The target was a GNAT family acetyltransferase from Piscirickettsiaceae.

Target sequence: MFIRNADQNDLTAITSLLEQLFSIEADFDFDAEKHQAALTHIIQETDCACIVAANNQNQVIGVCTAQWVYSTATGNKSAWIEDMVIDQAYRGQGIGQKLLNHIIEWCQQAGCGRAQLVYDLENTAAIEFYRKQDFKKTQLGVFSIPLHISNS

Starting minibinder, 80 residues: GLEQEISELRGYIADLESRYATAKTDYDEAIAKAEAGEDNEDTQREIRTADRNMKNWLSVKPEVQEELAKVQAELARAQQ

Co-folded model of the target and the binder:
């Protein structure tokens, strides 16, 4: 099992992993083209990373992404980690830790002063995973509002 | 088995070499465009993308070669 950067040849495999992350019961209108468009941008841009785990056949079995932005609060780059998913057949083998280690290395090389993520408050397994990786809970919450895309 | 794993790892090394060769070609073509007077943001993006891909495959190949060596040694011990 090997950790590497994704390239455009990995798009279909990563999209299939994201489908595993998102429940099919939640939305049967899963739009692979929209996800692939976002992944194309993430793989291509220097302020983004898409890291995959591949087996001995170079098949993608895990993914994690990150993007950095400038943070006025820290005066430095701040990374957002997203899309952590391991293929169900490969879970429990430490692949998530290896992916996260690579993402943290990318963040450090990019000059990020912090890396952060949002998580489901009831996902006890994810909370414990990130605590073991030295992530600390903050006192800040997250609000969101849906927006209309004016170019549509 | 170990023999199948060796075959798969050898195939992976060949794939990495092919991906590197493609990225090298893309890099050389984008450089030639820039030198020919097409030095714009699209060409610079092509140069950056190809360079990143070359570095990516150069970094992965030694890891796969190391794993191949481990599996070959394990097979040799199992045949004693």
């Amino acid at each position: 099992m090997f950790i590497r950067n994704a390239d455009q040849n990995d798009l279909t495999a990563i999209t299939s992993l994201l489908e595993q992350l998102f429940s099919i019961e939640a939305d049967f209108d899963f739009d692979a083209e929209k996800h692939q468009a976002a992944l194309t941008h993430i793989i291509q841009e220097t302020d983004c990373a898409c890291i995959v785990a591949a087996n001995n056949q170079n098949q993608v079995i895990g993914v994690c992404t990150a993007q950095w932005v400038y943070s006025t609060a820290t005066g430095n780059k701040s990374a957002w980690i997203e899309d952590m998913v391991i293929d169900q057949a490969y879970r429990g083998q430490g692949i998530g830790q290896k992916l996260l280690n690579h993402i943290i290395e990318w963040c450090q090389q990019a000059g990020c002063g912090r890396a952060q993520l949002v998580y489901d408050l009831e996902n006890t397994a994810a909370i414990e995973f990130y605590r073991k990786q030295d992530f600390k809970k903050t006192q800040l919450g997250v609000f969101s509002i849906p927006l209309h895309i004016s170019n549509s | 088995g170990l023999e199948q794993e060796i075959s798969e790892l050898r195939g992976y090394i060949a794939d990495l070499e092919s991906r590197y060769a493609t990225a090298k070609t893309d890099y050389d073509e984008a450089i030639a465009k820039a030198e020919a007077g097409e030095d714009n943001e699209d060409t610079q993006r092509e140069i950056r993308t190809a360079d990143r891909n070359m570095k990516n495959w150069l970094s992965v190949k030694p890891e796969v070669q190391e794993e191949l060596a481990k599996v070959q040694a394990e097979l040799a011990r199992a045949q004693q």

All structures and effects on binding described here were computed predictions, and none was measured.

## Mutant 1: Leu9 to glutamine

With glutamine in place of Leu9, in the binder's first helix, predicted affinity fell steeply. The leucine had rested against the target's Phe2 and Asn56, whereas the mutant could not be placed reliably on the target. Glutamine is close to leucine in size, so the likely fault was its polar amide, a poor substitute for hydrocarbon beside a phenyl ring. The starting design remained the incumbent, the best so far and the basis for the next edit.

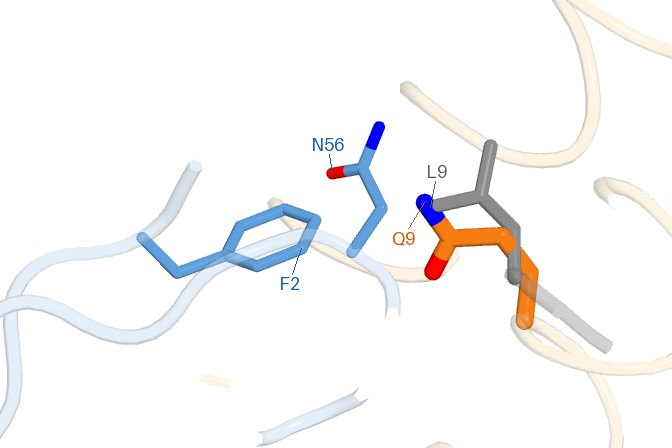
Glutamine (orange) in place of the binder's Leu9 (gray), with the target's Phe2 and Asn56 in blue. These views use one predicted model apiece and draw its polar contacts as dashes; the text counts only contacts that most of the models share.

## Mutant 2: Val64 to serine

Serine in place of Val64, in the binder's second helix, ranked far worse than the incumbent. The valine had also packed against the target's Phe2, and without it no dependable binding arrangement emerged. Serine is both smaller and more polar, and either property could have spoiled that contact. The edit was discarded.

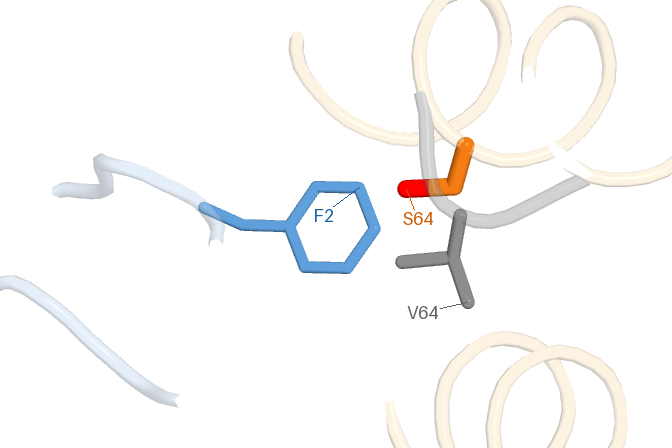
Serine in place of the binder's Val64, shown with the target's Phe2.

## Mutant 3: Arg19 to glutamine

Glutamine in place of Arg19, in the binder's first helix, was predicted to impair binding severely. The arginine had formed a salt bridge with the target's Asp7 while lying near another positive charge, the target's Arg4. A neutral amide would remove both the attraction and the repulsion. The mutant's position on the target was uncertain, but the result suggested that the salt bridge was worth more than the repulsion cost, and arginine stayed.

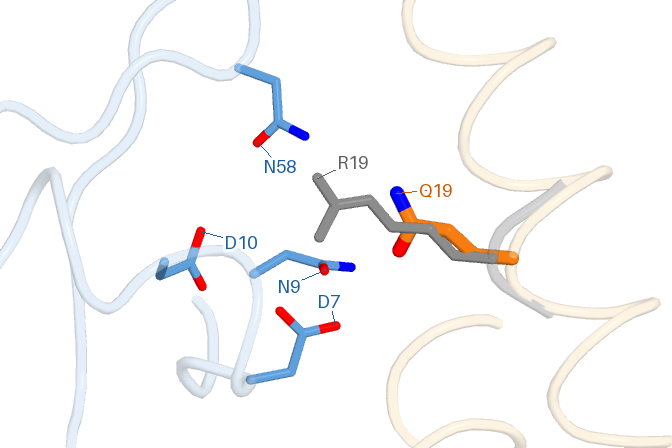
Glutamine in place of the binder's Arg19, laid onto the incumbent's pose, with the target's Asp7, Asn9, Asp10 and Asn58.

## Mutant 4: Asp15 to histidine

The mutant with histidine in place of Asp15 ranked worse and was set aside. From the binder's first helix, the aspartate had made a hydrogen bond to the target's Asn58. A compact carboxylate is a good acceptor for an asparagine amide, and the bulkier imidazole may have been unable to match its geometry. The modelled complex was too uncertain to show what the histidine did instead.

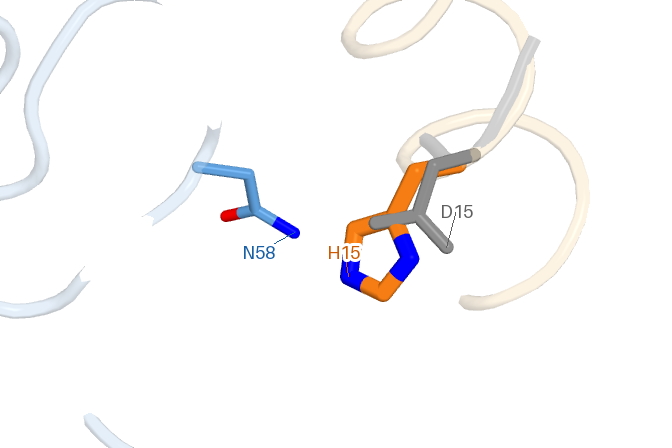
Histidine in place of the binder's Asp15, shown with the target's Asn58.

## Mutant 5: Val64 to alanine

Predicted affinity fell with alanine in place of the binder's Val64. A well-defined complex, with valine against the target's Phe2, gave way to an ill-defined one. Since alanine is nonpolar, polarity alone could not explain the losses at this position. Valine's branched bulk was probably needed to reach the ring, and the larger loss with serine hinted at a further cost for a hydroxyl. Valine was retained.

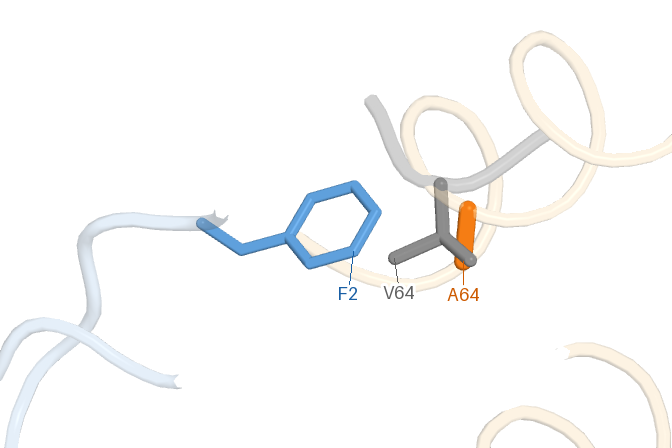
Alanine in place of the binder's Val64, shown with the target's Phe2.

## Mutant 6: Glu67 to aspartate

Aspartate in place of Glu67, in the binder's second helix, ranked far worse. The glutamate had lain against the target's Phe2, and the mutant had no convincing placement on the target. The edit preserved the charge and removed a single methylene, so reach may have mattered: glutamate's hydrocarbon stem can serve as a packing surface. Aspartate's lower tendency to form helices could also have contributed. The incumbent stood.

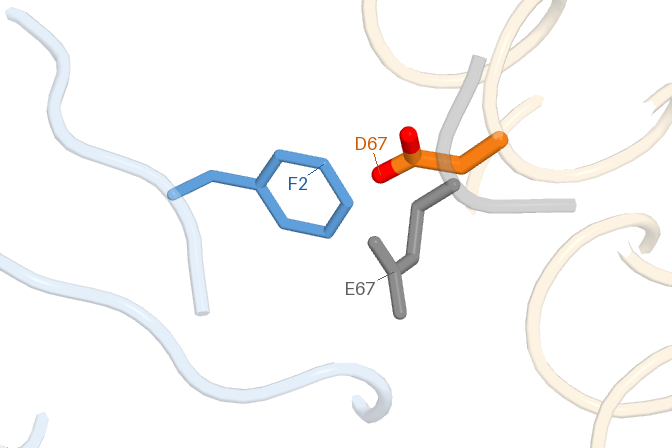
Aspartate in place of the binder's Glu67, shown with the target's Phe2.

## Mutant 7: Tyr12 to phenylalanine

With phenylalanine in place of Tyr12, in the binder's first helix, predicted affinity rose sharply. The tyrosine had packed against the target's Phe2, Asn56 and Asn58 and formed a hydrogen bond to Asn58. Phenylalanine kept that packing without the bond, and the binder's Glu8 gained contact with the target's Asn56.

The hydrogen bond was evidently dispensable. A hydroxyl at an interface must give up some of its water, and this one may have recovered too little in return or kept the ring from seating well. The mutant became the incumbent, and Phe12 was carried forward.

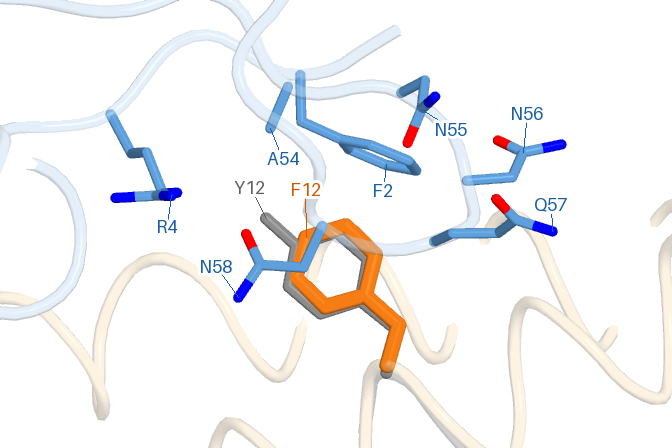
Phenylalanine in place of the binder's Tyr12, with the target's Phe2, Arg4, Ala54, Asn55, Asn56, Gln57 and Asn58.

## Mutant 8: Glu8 to histidine

Histidine in place of Glu8, in the binder's first helix, left predicted affinity about where it was. The glutamate had leaned on Asn56 and Gln57 in a target loop, making a hydrogen bond to Gln57. Histidine lost the bond but still packed against both residues, which suggested that this bond added little that the ring could not replace. The edit was not adopted.

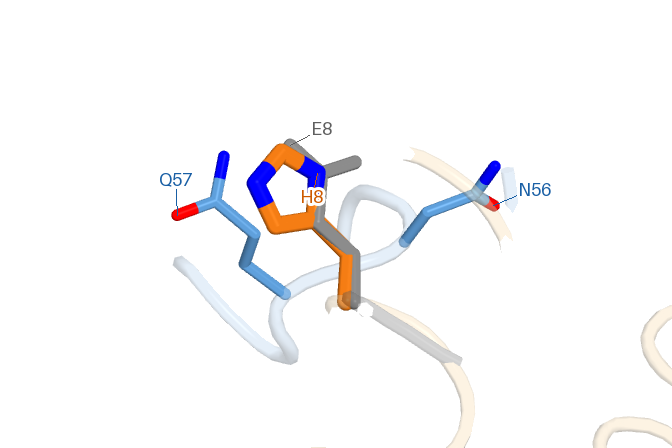
Histidine in place of the binder's Glu8, with the target's Asn56 and Gln57.

## Mutant 9: Glu63 to phenylalanine

Phenylalanine in place of Glu63, in the binder's second helix, was predicted to impair binding. In the incumbent the glutamate only grazed the target's Phe2, and the new ring made no closer contact. Aromatic rings can pair favorably, but only at a suitable distance and angle. This edit may simply have traded a well-solvated charge for an exposed hydrophobic group, and it was dropped.

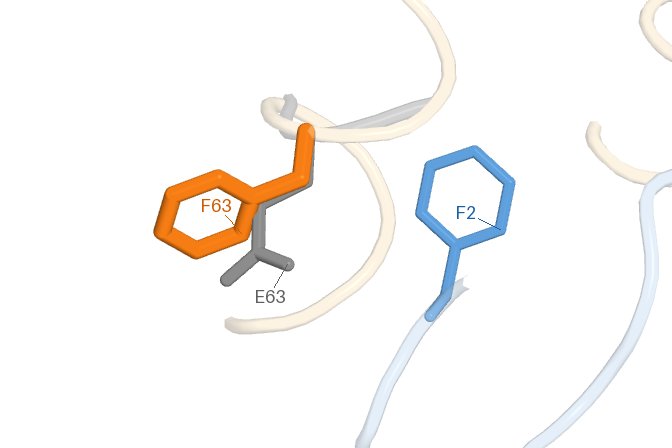
Phenylalanine in place of the binder's Glu63, shown with the target's Phe2.

## Mutant 10: Arg19 to tyrosine

Tyrosine in place of the binder's Arg19 ranked far worse. In this incumbent the arginine formed salt bridges with both Asp7 and Asp10 of the target. Tyrosine made neither and merely brushed the target's Asn58, which also lost its hydrogen bond with the binder's Asp15.

An amide and an aromatic ring had now both fared badly here, although each removed a positive charge from beside the target's Arg4. The simplest inference was that the site favored a cation able to reach the aspartates. Arg19 was kept.

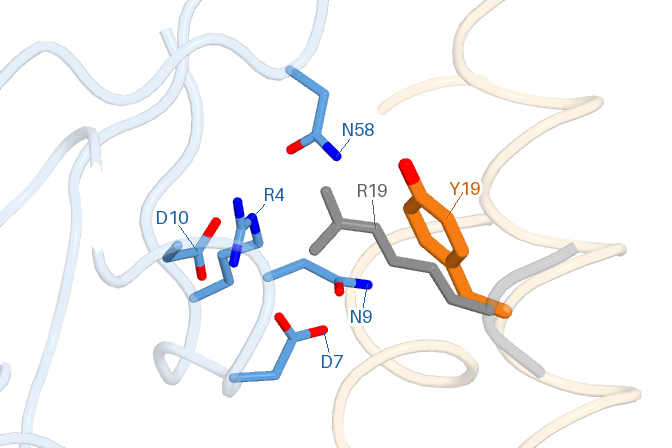
Tyrosine in place of the binder's Arg19, with the target's Arg4, Asp7, Asn9, Asp10 and Asn58.

## Mutant 11: Glu66 to lysine

The mutant carrying lysine in place of Glu66, in the binder's second helix, ranked about level with the incumbent. Neither side chain made a persistent contact with the target, which probably explained why a full charge reversal was tolerated right beside the sensitive Glu67. The incumbent was unchanged.

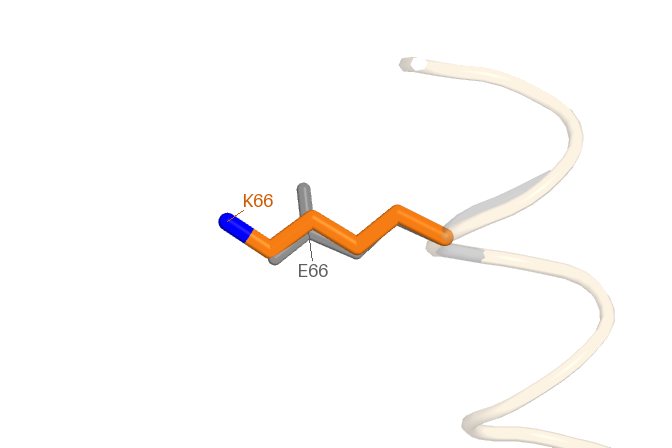
Lysine in place of the binder's Glu66, with no target residue near enough to be drawn.

## Mutant 12: Glu5 to asparagine

Asparagine in place of Glu5, early in the binder's first helix, was predicted neither to improve nor to impair binding appreciably. The glutamate had made a hydrogen bond to the target's Asn56 in the starting design, but in the incumbent it only skimmed that residue, as did the asparagine. So marginal a contact seemed indifferent to the change in length and charge. Glutamate stayed.

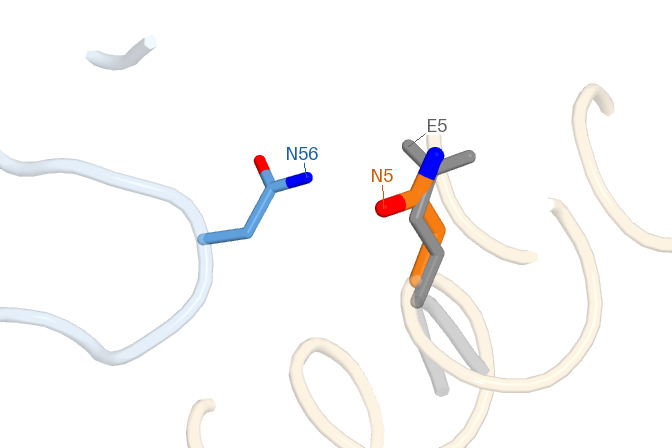
Asparagine in place of the binder's Glu5, shown with the target's Asn56.

## Mutant 13: Leu9 to serine

With serine in place of the binder's Leu9, predicted affinity fell a long way. The leucine had still been packed against the target's Phe2 and Asn56, and its removal again left no trustworthy model of the complex. A small polar side chain thus failed as the larger glutamine had, pointing to a need for hydrophobic bulk even with Phe12 present. The edit was rejected.

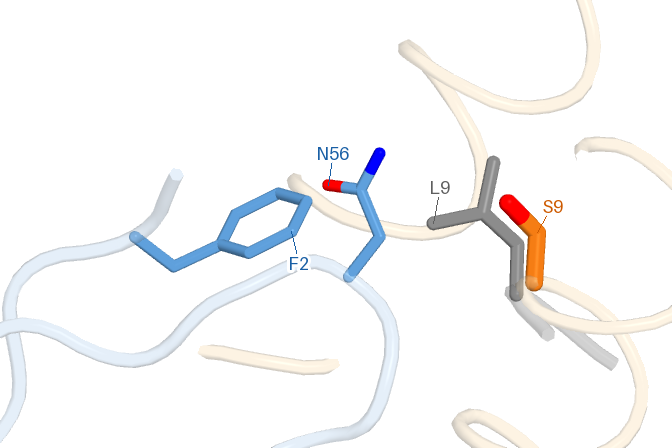
Serine in place of the binder's Leu9, with the target's Phe2 and Asn56.

## Mutant 14: Gln65 to glutamate

Glutamate in place of Gln65, in the binder's second helix, made little difference to the ranking. The position had no lasting contact with the target before or after, so the added negative charge presumably met nothing there to attract or repel it strongly. The edit was not carried forward.

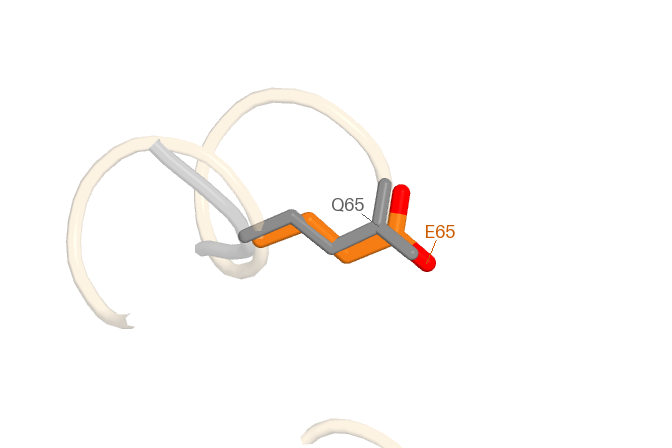
Glutamate in place of the binder's Gln65, with no target residue close enough to appear.

## Mutant 15: Thr49 to valine

Valine in place of Thr49, in the binder's second helix, was predicted to improve binding. The threonine had made no consistent contact with the target, but valine packed against Gln44, in a target helix. Farther along the binder, Trp57 gained a hydrogen bond to the target's Asp7.

Valine has nearly the shape of threonine, with a methyl where the hydroxyl was. That nonpolar surface plausibly suited the methylenes of the glutamine, although the gain could not be apportioned between the local packing and the distant hydrogen bond. This mutant, with both Phe12 and Val49, became the incumbent.

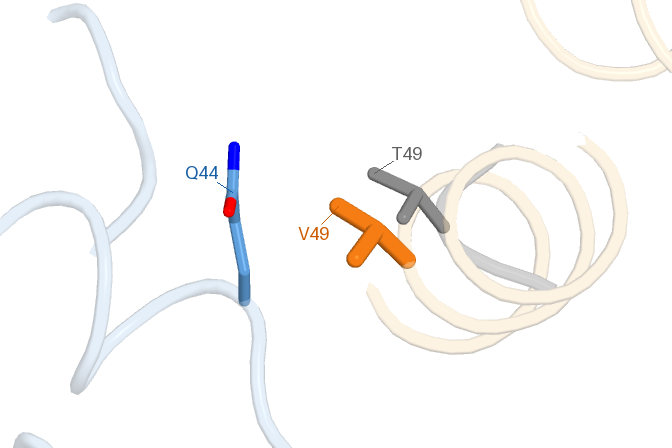
Valine in place of the binder's Thr49, shown with the target's Gln44.

## Mutant 16: Pro62 to glycine

Glycine in place of Pro62, in the binder's second helix, ranked far worse. Neither residue engaged the target steadily, yet hydrogen bonds disappeared elsewhere: from the binder's Asn56 to the backbone of the target's Asn5, and from the binder's Trp57 to the target's Asp7. Proline restricts the backbone and can bend a helix, whereas glycine loosens it. The proline may therefore have held the helix in a shape that presented those side chains to the target. It was retained.

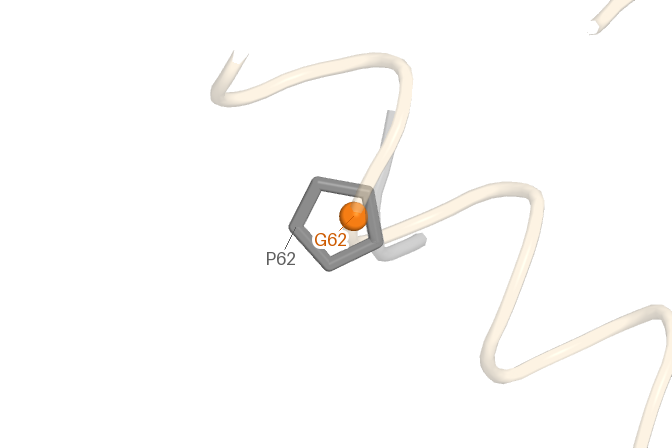
Glycine in place of the binder's Pro62, with no target residue near enough to be shown.

## Mutant 17: Glu46 to glutamine

With glutamine in place of Glu46, in the binder's second helix, predicted affinity held roughly steady. Neither the acid nor the amide had a regular partner on the target, so the charge appeared to matter little to recognition. The incumbent was kept.

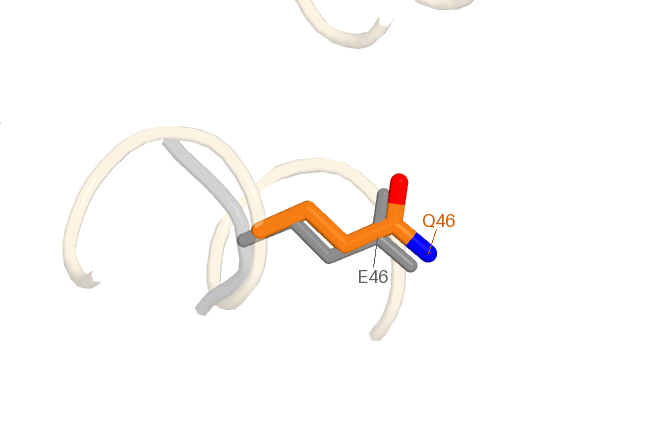
Glutamine in place of the binder's Glu46, with no target residue close enough to be drawn.

## The final design

The best design was mutant 15, which had phenylalanine in place of Tyr12 and valine in place of Thr49. It ranked far better than the starting design, and its interface was predicted with confidence.

Final sequence: GLEQEISELRGFIADLESRYATAKTDYDEAIAKAEAGEDNEDTQREIRVADRNMKNWLSVKPEVQEELAKVQAELARAQQ

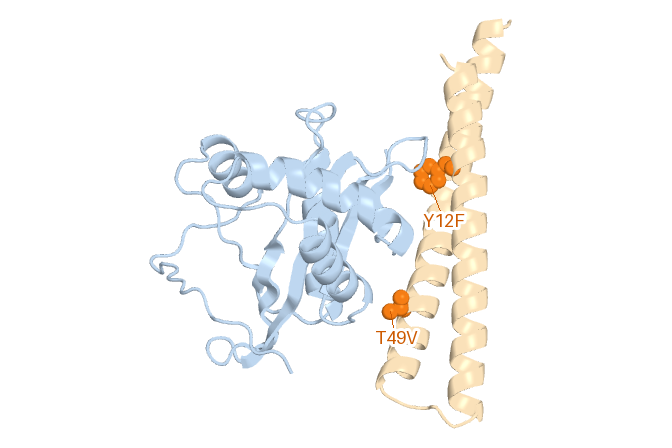
The whole final complex, with the target in pale blue, the binder in pale orange and its changed side chains, Phe12 and Val49, as orange spheres.

## What the target wanted from a binder

The predictions favored close, largely nonpolar packing around the target's Phe2. The binder supplied a bulky aliphatic side chain at position 9, a branched one at 64 and the full length of glutamate at 67. At position 12, phenylalanine was much preferred to tyrosine, and in the final complex it lay against the target's Phe2, Ala54, Asn56 and Asn58. At a separate patch, nonpolar Val49 met the target's Gln44.

Among polar contacts, the predictions favored the binder's Arg19 opposite the target's Asp7 and Asp10, and the binder's Asp15 opposite the target's Asn58. They also favored keeping Pro62, apparently to position the binder's Asn56 and Trp57 for hydrogen bonding. Those two residues were never edited, so their individual worth was unknown. The same was true of the binder's Arg45, Arg52 and Val60, whose respective target partners included Glu45, the backbone of Ile43 and Arg4.

The substitutions tried at binder positions 5, 8, 46, 65 and 66 were tolerated without predicted gain. The changes to avoid, by these predictions, were polar or smaller residues at 9 and 64, a shorter acid at 67, histidine at 15, loss of the positive charge at 19, glycine at 62, and a phenyl ring at 63, where it scarcely reached the target.